An aspartate near the start of a helix marks this site, with a cluster of the binder's serines hydrogen-bonded around it. The target is a response regulator receiver domain-containing protein from Bacteroidota, and the binder is a nanobody. All structures and binding effects here are computed, and it would take experiments to confirm them.

Target: MKKQIVVVEDNYSIRELIEYILEDYQIEVISFGTAGDFRNAMAGVNPDLYLLDIMLPDGNGVDLCQELKAEPASRETPIIMMSAHFDEGQVECGAEDFIAKPFDIDNLISRIEHQIA

Starting nanobody: QVQLQESGGGLVQAGGSLRLSCTTSGFVSNIATMSWFRQAPGEEREFVGAISMSSGRKYYADSVKGRFTISRDNAKNTFYLQMNSLKTEDTAVYYCAALVDEDDNGPPPDEEFYWGQGTQVTVSS

Predicted complex (target, then binder):
């Protein structure tokens, strides 16, 4: 079966870009524009990786990271954080990697592949 | 700052072809990805395709695969969208958009992309 990634990112065009780029790598994307939409759906998804924006319209992605690391079902799933300020990504939440925004698409793909290989 | 200008839109019959241009200026060396999006009236802006500046890899939405091709001319700082086998569903305003790396001091106010003004493509049946 295809690898599956959850993306939480408020920019619709960025979510679309990520979806179509990763499709070429046989990676399915399930995306959410807000933390709330993700929390409402998280029991129904079990992805191979979470890609979380720190800055969300209704919250902080670090909180989502901590919630995912606290749950047995998601604790072992890699998390990559996206940050507008690199030092914000240094806050310990258990994430496996951090990517600065705006990101280089090739770098994003490389980091995702590294985590799910 | 990066500045983008689309051109080449127009009216074309279904089954026809059209080539759009996106001319870039300003600090273009920081562009990591050049993308094409489109927006039909009353709809969300839809991804069409993208090209990575570092690898040259090209990506396309399912709705346009096999019909649209992205290319570039580095000497002219111009990106192209060749649109073949056009359908009435392709009618939209087409935008080029640049995703630049962090060293360009962040994105424009419309979040993470620099956007052109758009060019209208109308496909008649």
């Amino acid at each position: 079966m295809k690898k599956q990634i959850v993306v939480v990112e408020d920019n619709y065009s960025i979510r679309e870009l990520i979806e179509y780029i990763l499709e070429d790598y046989q990676i399915e994307v399930i995306s959410f524009g807000t933390a709330g939409d993700f929390r409402n759906a998280m029991a129904g998804v079990n992805p191979d990786l979470y890609l979380l924006d720190i800055m969300l319209p209704d919250g902080n992605g670090v909180d989502l990271c901590q919630e995912l690391k606290a749950e047995p079902a998601s604790r072992e799933t890699p998390i990559i954080m996206m940050s507008a300020h690199f030092d914000e990504g240094q806050v310990e939440c258990g994430a496996e990697d951090f990517i600065a925004k705006p990101f280089d698409i090739d770098n994003l793909i490389s980091r995702i592949e590294h985590q799910i290989a | 700052q990066v500045q983008l200008q689309e051109s080449g839109g127009g009216l074309v019959q279904a089954g026809g072809s059209l080539r759009l241009s996106c001319t870039t200026s300003g600090f273009v060396s920081n562009i990591a990805t050049m993308s094409w999006f489109r927006q039909a009236p009353g709809e969300e802006r839809e991804f069409v395709g993208a090209i990575s500046m570092s690898s040259g890899r090209k990506y396309y939405a399912d709705s346009v695969k096999g019909r649209f091709t992205i290319s570039r001319d580095n000497a002219k700082n111009t990106f192209y969208l060749q649109m073949n086998s056009l359908k009435t569903e392709d009618t939209a305003v087409y935008y080029c958009a640049a995703l630049v790396d962090e060293d360009d001091n962040g994105p424009p106010p419309d979040e993470e992309f620099y956007w052109g003004q758009g060019t209208q493509v109308t496909v008649s049946s």

Numbering is sequential along each chain. The aspartate is the target's Asp106, which faces the binder's CDR2 loop. Nearby, a target helix running from Tyr12 to Tyr25 meets the binder's framework, CDR2 and CDR3.

Problem: Pro108, in the binder's CDR3, has no lasting contact with the target. Would you expect P108Y to loosen the binder's hold?

Solution: Yes, the predicted hold loosens, so the starting nanobody remains the working design. Tyrosine finds no steady partner either. Contacts do not explain the loss, though proline's rigidity may help shape the loop.

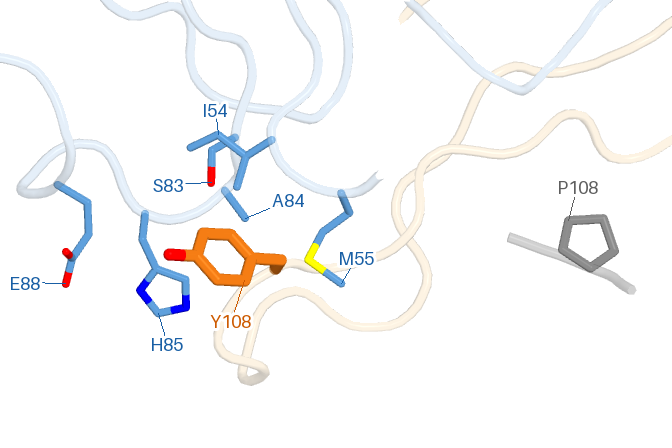
P108Y near target Met55, Ala84 and His85, with the old binder laid onto the new pose, the old side chain gray, the new one orange and target residues blue. Throughout, dashed lines are the polar contacts of just the one model drawn; the description keeps to bonds found in a majority of the models.

Problem: Arg57 in CDR2 rests against target Tyr25 and hydrogen-bonds to it. R57K: keep or toss?

Solution: Either, since predicted binding is about the same; arginine stays. Lysine loses the packing but retains the hydrogen bond, which may be enough here.

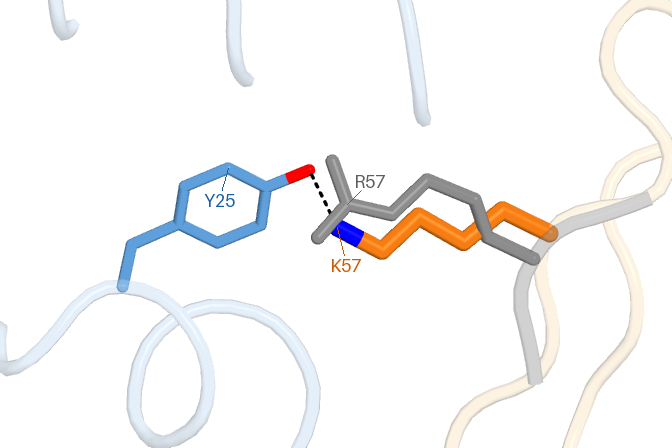
R57K beside target Tyr25.

Problem: Phe113 in CDR3 lies against target Ser13 and Ile14. Is F113Y an upgrade?

Solution: No, it is a large predicted downgrade. The mutant cannot be placed reliably on the target, so its contacts are unknown. Perhaps the ring fits too snugly to accommodate an added polar hydroxyl.

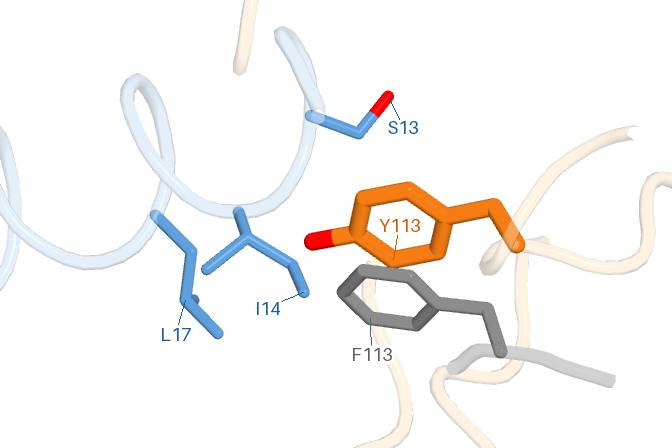
F113Y beside target Ser13, Ile14 and Leu17.

Problem: Glu112 in CDR3 touches target Ile14 and Lys101, forming a salt bridge with the lysine, but also sits near the target's like-charged Glu9 and Asp53. True or false: E112V strengthens binding.

Solution: False; predicted binding gets far weaker, and no trustworthy arrangement of the complex emerges. Valine removes attraction and repulsion together, which suggests that the salt bridge outweighs the nearby acids.

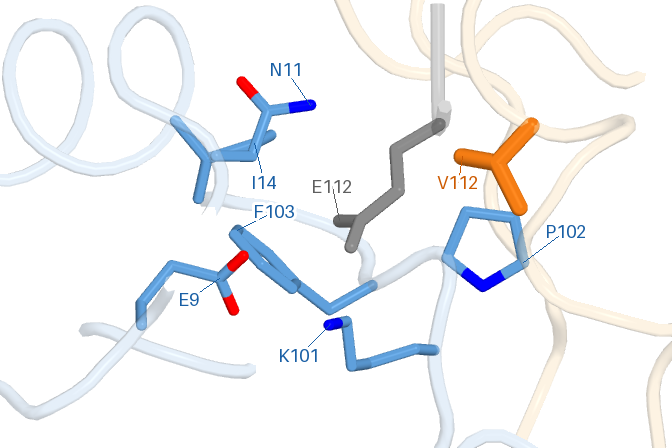
E112V laid onto the earlier design's pose, near target Glu9, Ile14 and Lys101.

Problem: Lys58 in CDR2 only grazes target Asp24. Summarise the binding consequence of K58I.

Solution: Essentially unaltered binding is predicted, and lysine stays. Isoleucine makes the same glancing contact, so this side chain probably contributes little.

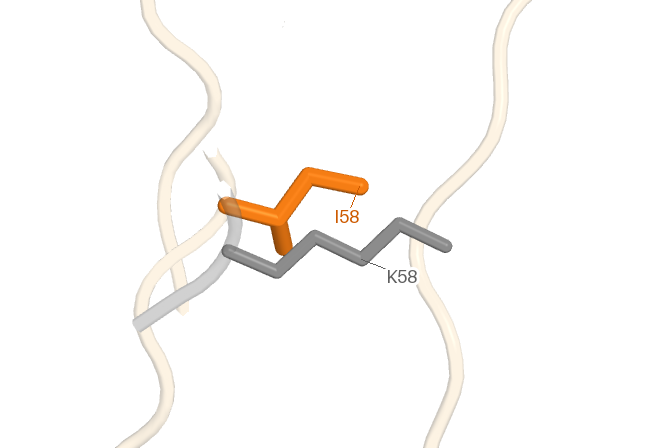
K58I, with no target residue close enough to draw.

Problem: Return to the binder's Phe113, against target Ser13 and Ile14. Would you expect F113V to loosen the hold?

Solution: Yes, the modelled hold loosens. Valine reaches Ile14 but not Ser13. Elsewhere, binder Ser52 gains a hydrogen bond to target Asp104, and binder Leu99 meets target Leu17. However, binder Ser54 loses its bond to target Asp106, and binder Tyr59 loses its packing with target Asp24 and its bond to Tyr25. The smaller side chain may let the whole interface shift.

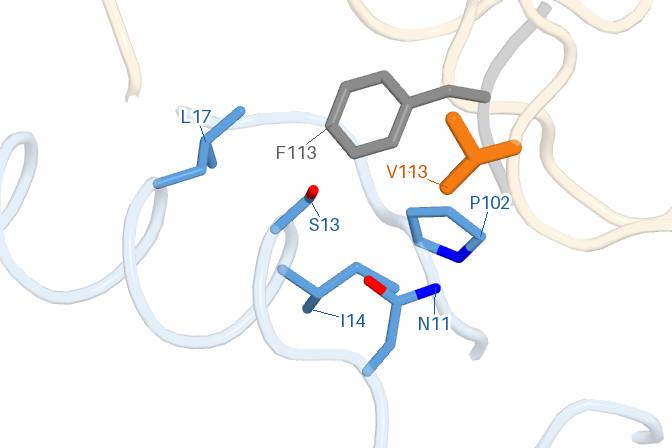
F113V among target Ser13, Ile14, Leu17 and Pro102.

Problem: Tyr59 in CDR2 contacts target Ile21, Asp24 and Tyr25, hydrogen-bonding to the last. Y59W: keep or toss?

Solution: Toss; predicted binding worsens. Tryptophan retains Ile21 and Tyr25, hydrogen bond included, and trades Asp24 for target Ile105 and Ile109. The added hydrophobic contact looks attractive, but the larger ring may fit less comfortably.

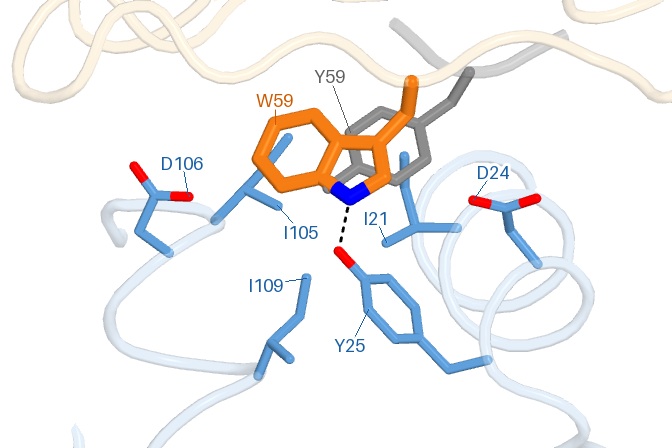
Y59W among target Ile21, Asp24, Tyr25, Ile105 and Ile109.

Problem: Ala32 in CDR1 just brushes target Asp104. Is A32L an upgrade?

Solution: Yes, it is a large predicted upgrade, and A32L enters the working design. Leucine settles against target Pro102. Its longer nonpolar side chain probably covers a part of the proline ring that alanine cannot reach.

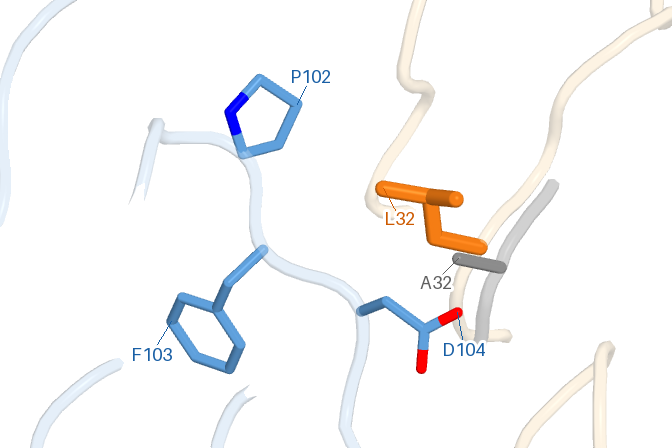
A32L beside target Pro102, Phe103 and Asp104.

Problem: Pro107 in CDR3 has no consistent partner on the target. True or false: P107Y strengthens binding.

Solution: False; computed binding gets weaker. Tyrosine also makes no lasting contact, so the interface offers no explanation. Like its neighbour, this proline may support the loop's shape.

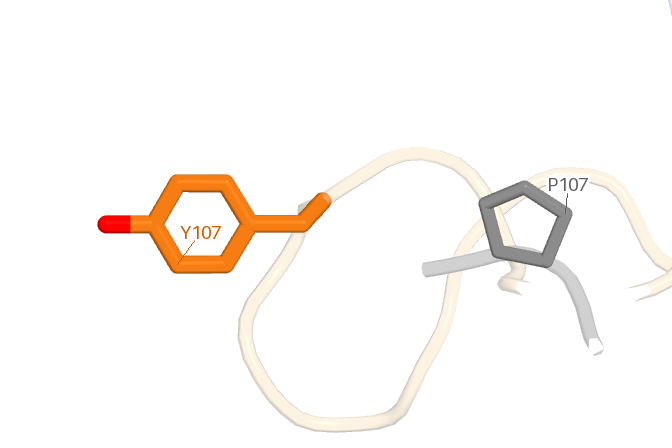
P107Y, with the old binder laid onto the new pose and no target residue near enough to draw.

Problem: In the working design carrying Leu32, binder Arg57 forms a salt bridge with target Asp24 as well as packing and hydrogen-bonding with Tyr25. Summarise the binding consequence of R57K in this setting.

Solution: Predicted binding is about unchanged, and arginine stays. Lysine keeps only the bond to Tyr25. Meanwhile, binder Asp110 gains a backbone hydrogen bond with target Asn11, and binder Leu99 leaves target Ile14. Either these changes offset one another or the salt bridge is probably worth little.

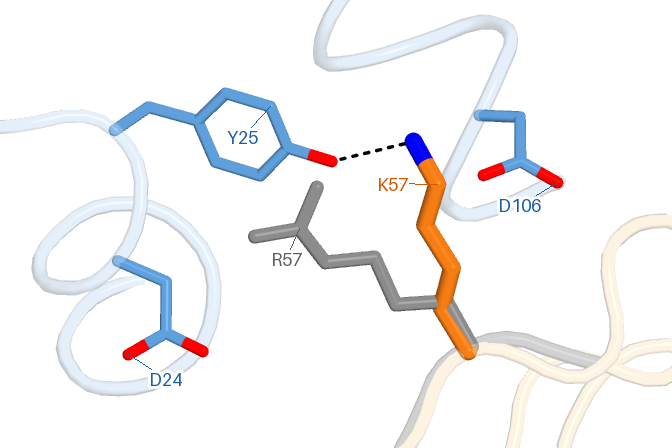
R57K near target Asp24, Tyr25 and Asp106.

Problem: Ser55 in CDR2 makes backbone and side-chain hydrogen bonds with target Asp106. Would you expect S55T to loosen the hold?

Solution: Yes, it is predicted to loosen. Threonine presses against Asp106 and still hydrogen-bonds to it, but the backbone bond disappears. Binder Ser54 also loses its bond to that aspartate, while binder Tyr59 gains one. The extra methyl group likely disturbs a closely fitted turn.

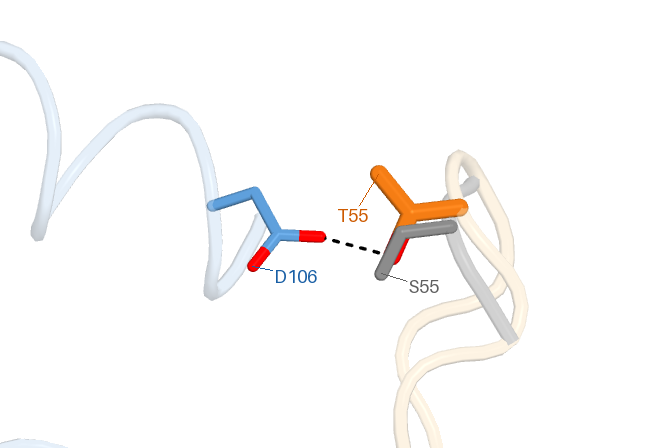
S55T beside target Asp106.

Problem: Ser52 in CDR2 touches target Ile105 and hydrogen-bonds to Asp106. S52L: keep or toss?

Solution: Toss; modelled binding worsens. Leucine touches both residues but has no hydroxyl to offer the aspartate. Binder Thr33 also parts from target Ile105, binder Glu44 parts from target Tyr12, and binder Arg57 loses its salt bridge with target Asp24. Nonpolar bulk beside a charged group may both cost a bond and displace its neighbours.

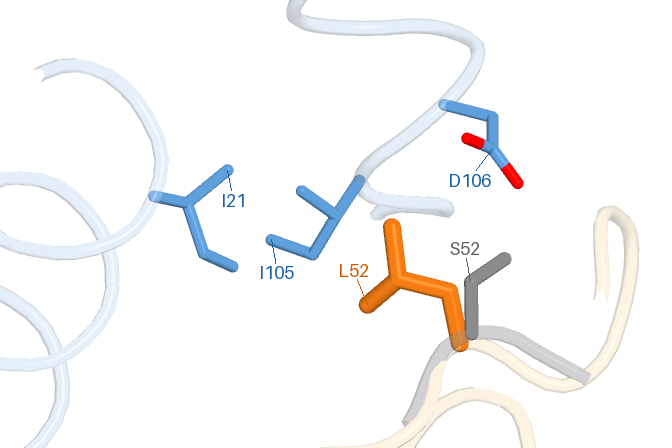
S52L near target Ile21, Ile105 and Asp106.

Problem: The binder's Phe113 now lies across target Ser13, Ile14 and Leu17. Is F113A an upgrade?

Solution: No, a severe downgrade is predicted, with no dependable placement on the target. A lone methyl group presumably cannot fill the space the ring occupies.

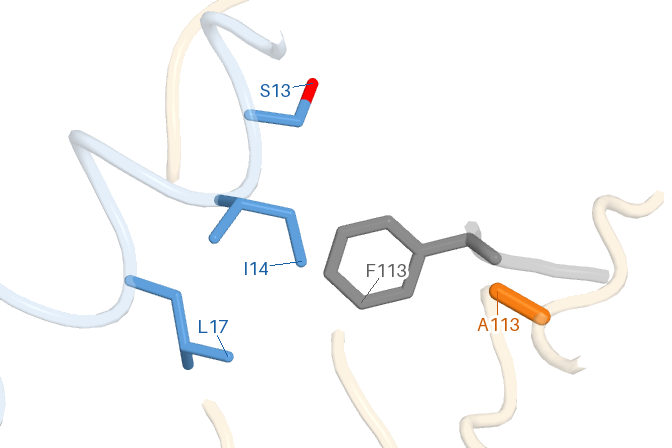
F113A laid onto the earlier design's pose, beside target Ser13, Ile14 and Leu17.

Problem: Thr33 in CDR1 sits against target Ile105. True or false: T33R strengthens binding.

Solution: False; predicted binding is far weaker, and the mutant's position is too uncertain to assign contacts. A long, charged side chain probably fits poorly in these close, hydrophobic surroundings.

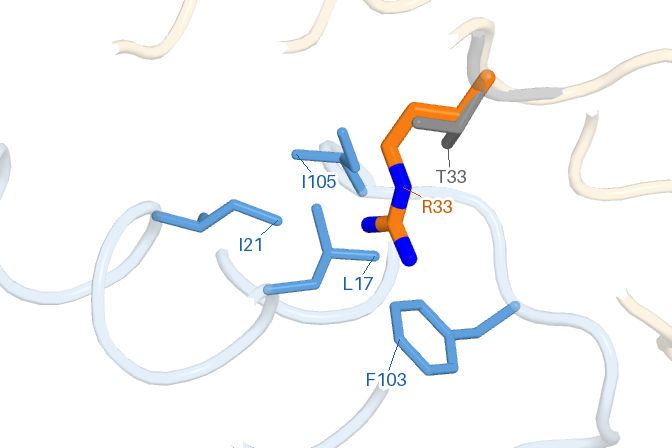
T33R laid onto the earlier design's pose, among target Leu17, Ile21, Phe103 and Ile105.

Problem: Stay with binder Thr33 and its contact with target Ile105. Summarise the binding consequence of T33S.

Solution: Enhanced binding is predicted, and T33S joins the working design. Serine still touches Ile105, while binder Leu99 loses contact with target Ile14. These contacts do not account for the gain, though shedding a methyl group may relieve crowding.

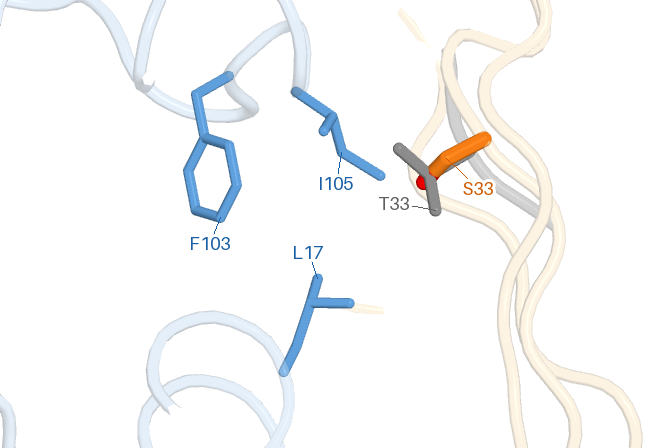
T33S near target Leu17, Phe103 and Ile105.

The best design overall carries A32L and T33S. It is predicted to bind far better than the starting nanobody, and its interface is modelled with confidence.

Final nanobody: QVQLQESGGGLVQAGGSLRLSCTTSGFVSNILSMSWFRQAPGEEREFVGAISMSSGRKYYADSVKGRFTISRDNAKNTFYLQMNSLKTEDTAVYYCAALVDEDDNGPPPDEEFYWGQGTQVTVSS

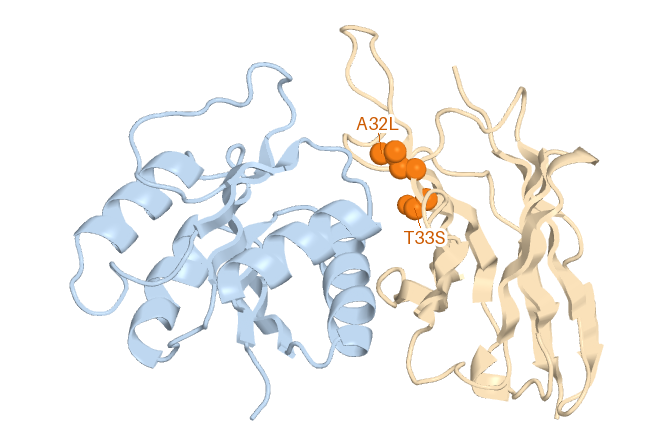
The whole final complex, with the target pale blue, the binder pale orange and the A32L and T33S side chains as orange spheres.

What does this target want from a binder? In CDR1, the predictions favor a hydrophobic side chain at position 32 that reaches target Pro102, as leucine does, and a small one at 33 against target Ile105, with serine the best of those tried. In CDR2, they favor small hydrogen-bonding serines at 52, 54 and 55 around target Asp106, although 54 itself is untested.

Along the target helix, the predictions prefer binder Tyr59 against target Ile21, Asp24 and Tyr25, and binder Phe113 against target Ser13, Ile14 and Leu17. The framework aromatics Phe37, Phe47 and Trp115 also line this helix, but are untested. Binder position 57 tolerates lysine, and 58 tolerates isoleucine.

The predictions also favor retaining the binder's Pro107, Pro108 and Glu112, even though none shows a steady target contact in the final complex. They argue against a long, charged residue at binder position 33, extra bulk at 52, 55 or 59, and either shrinking the side chain at 113 or adding a hydroxyl to its ring.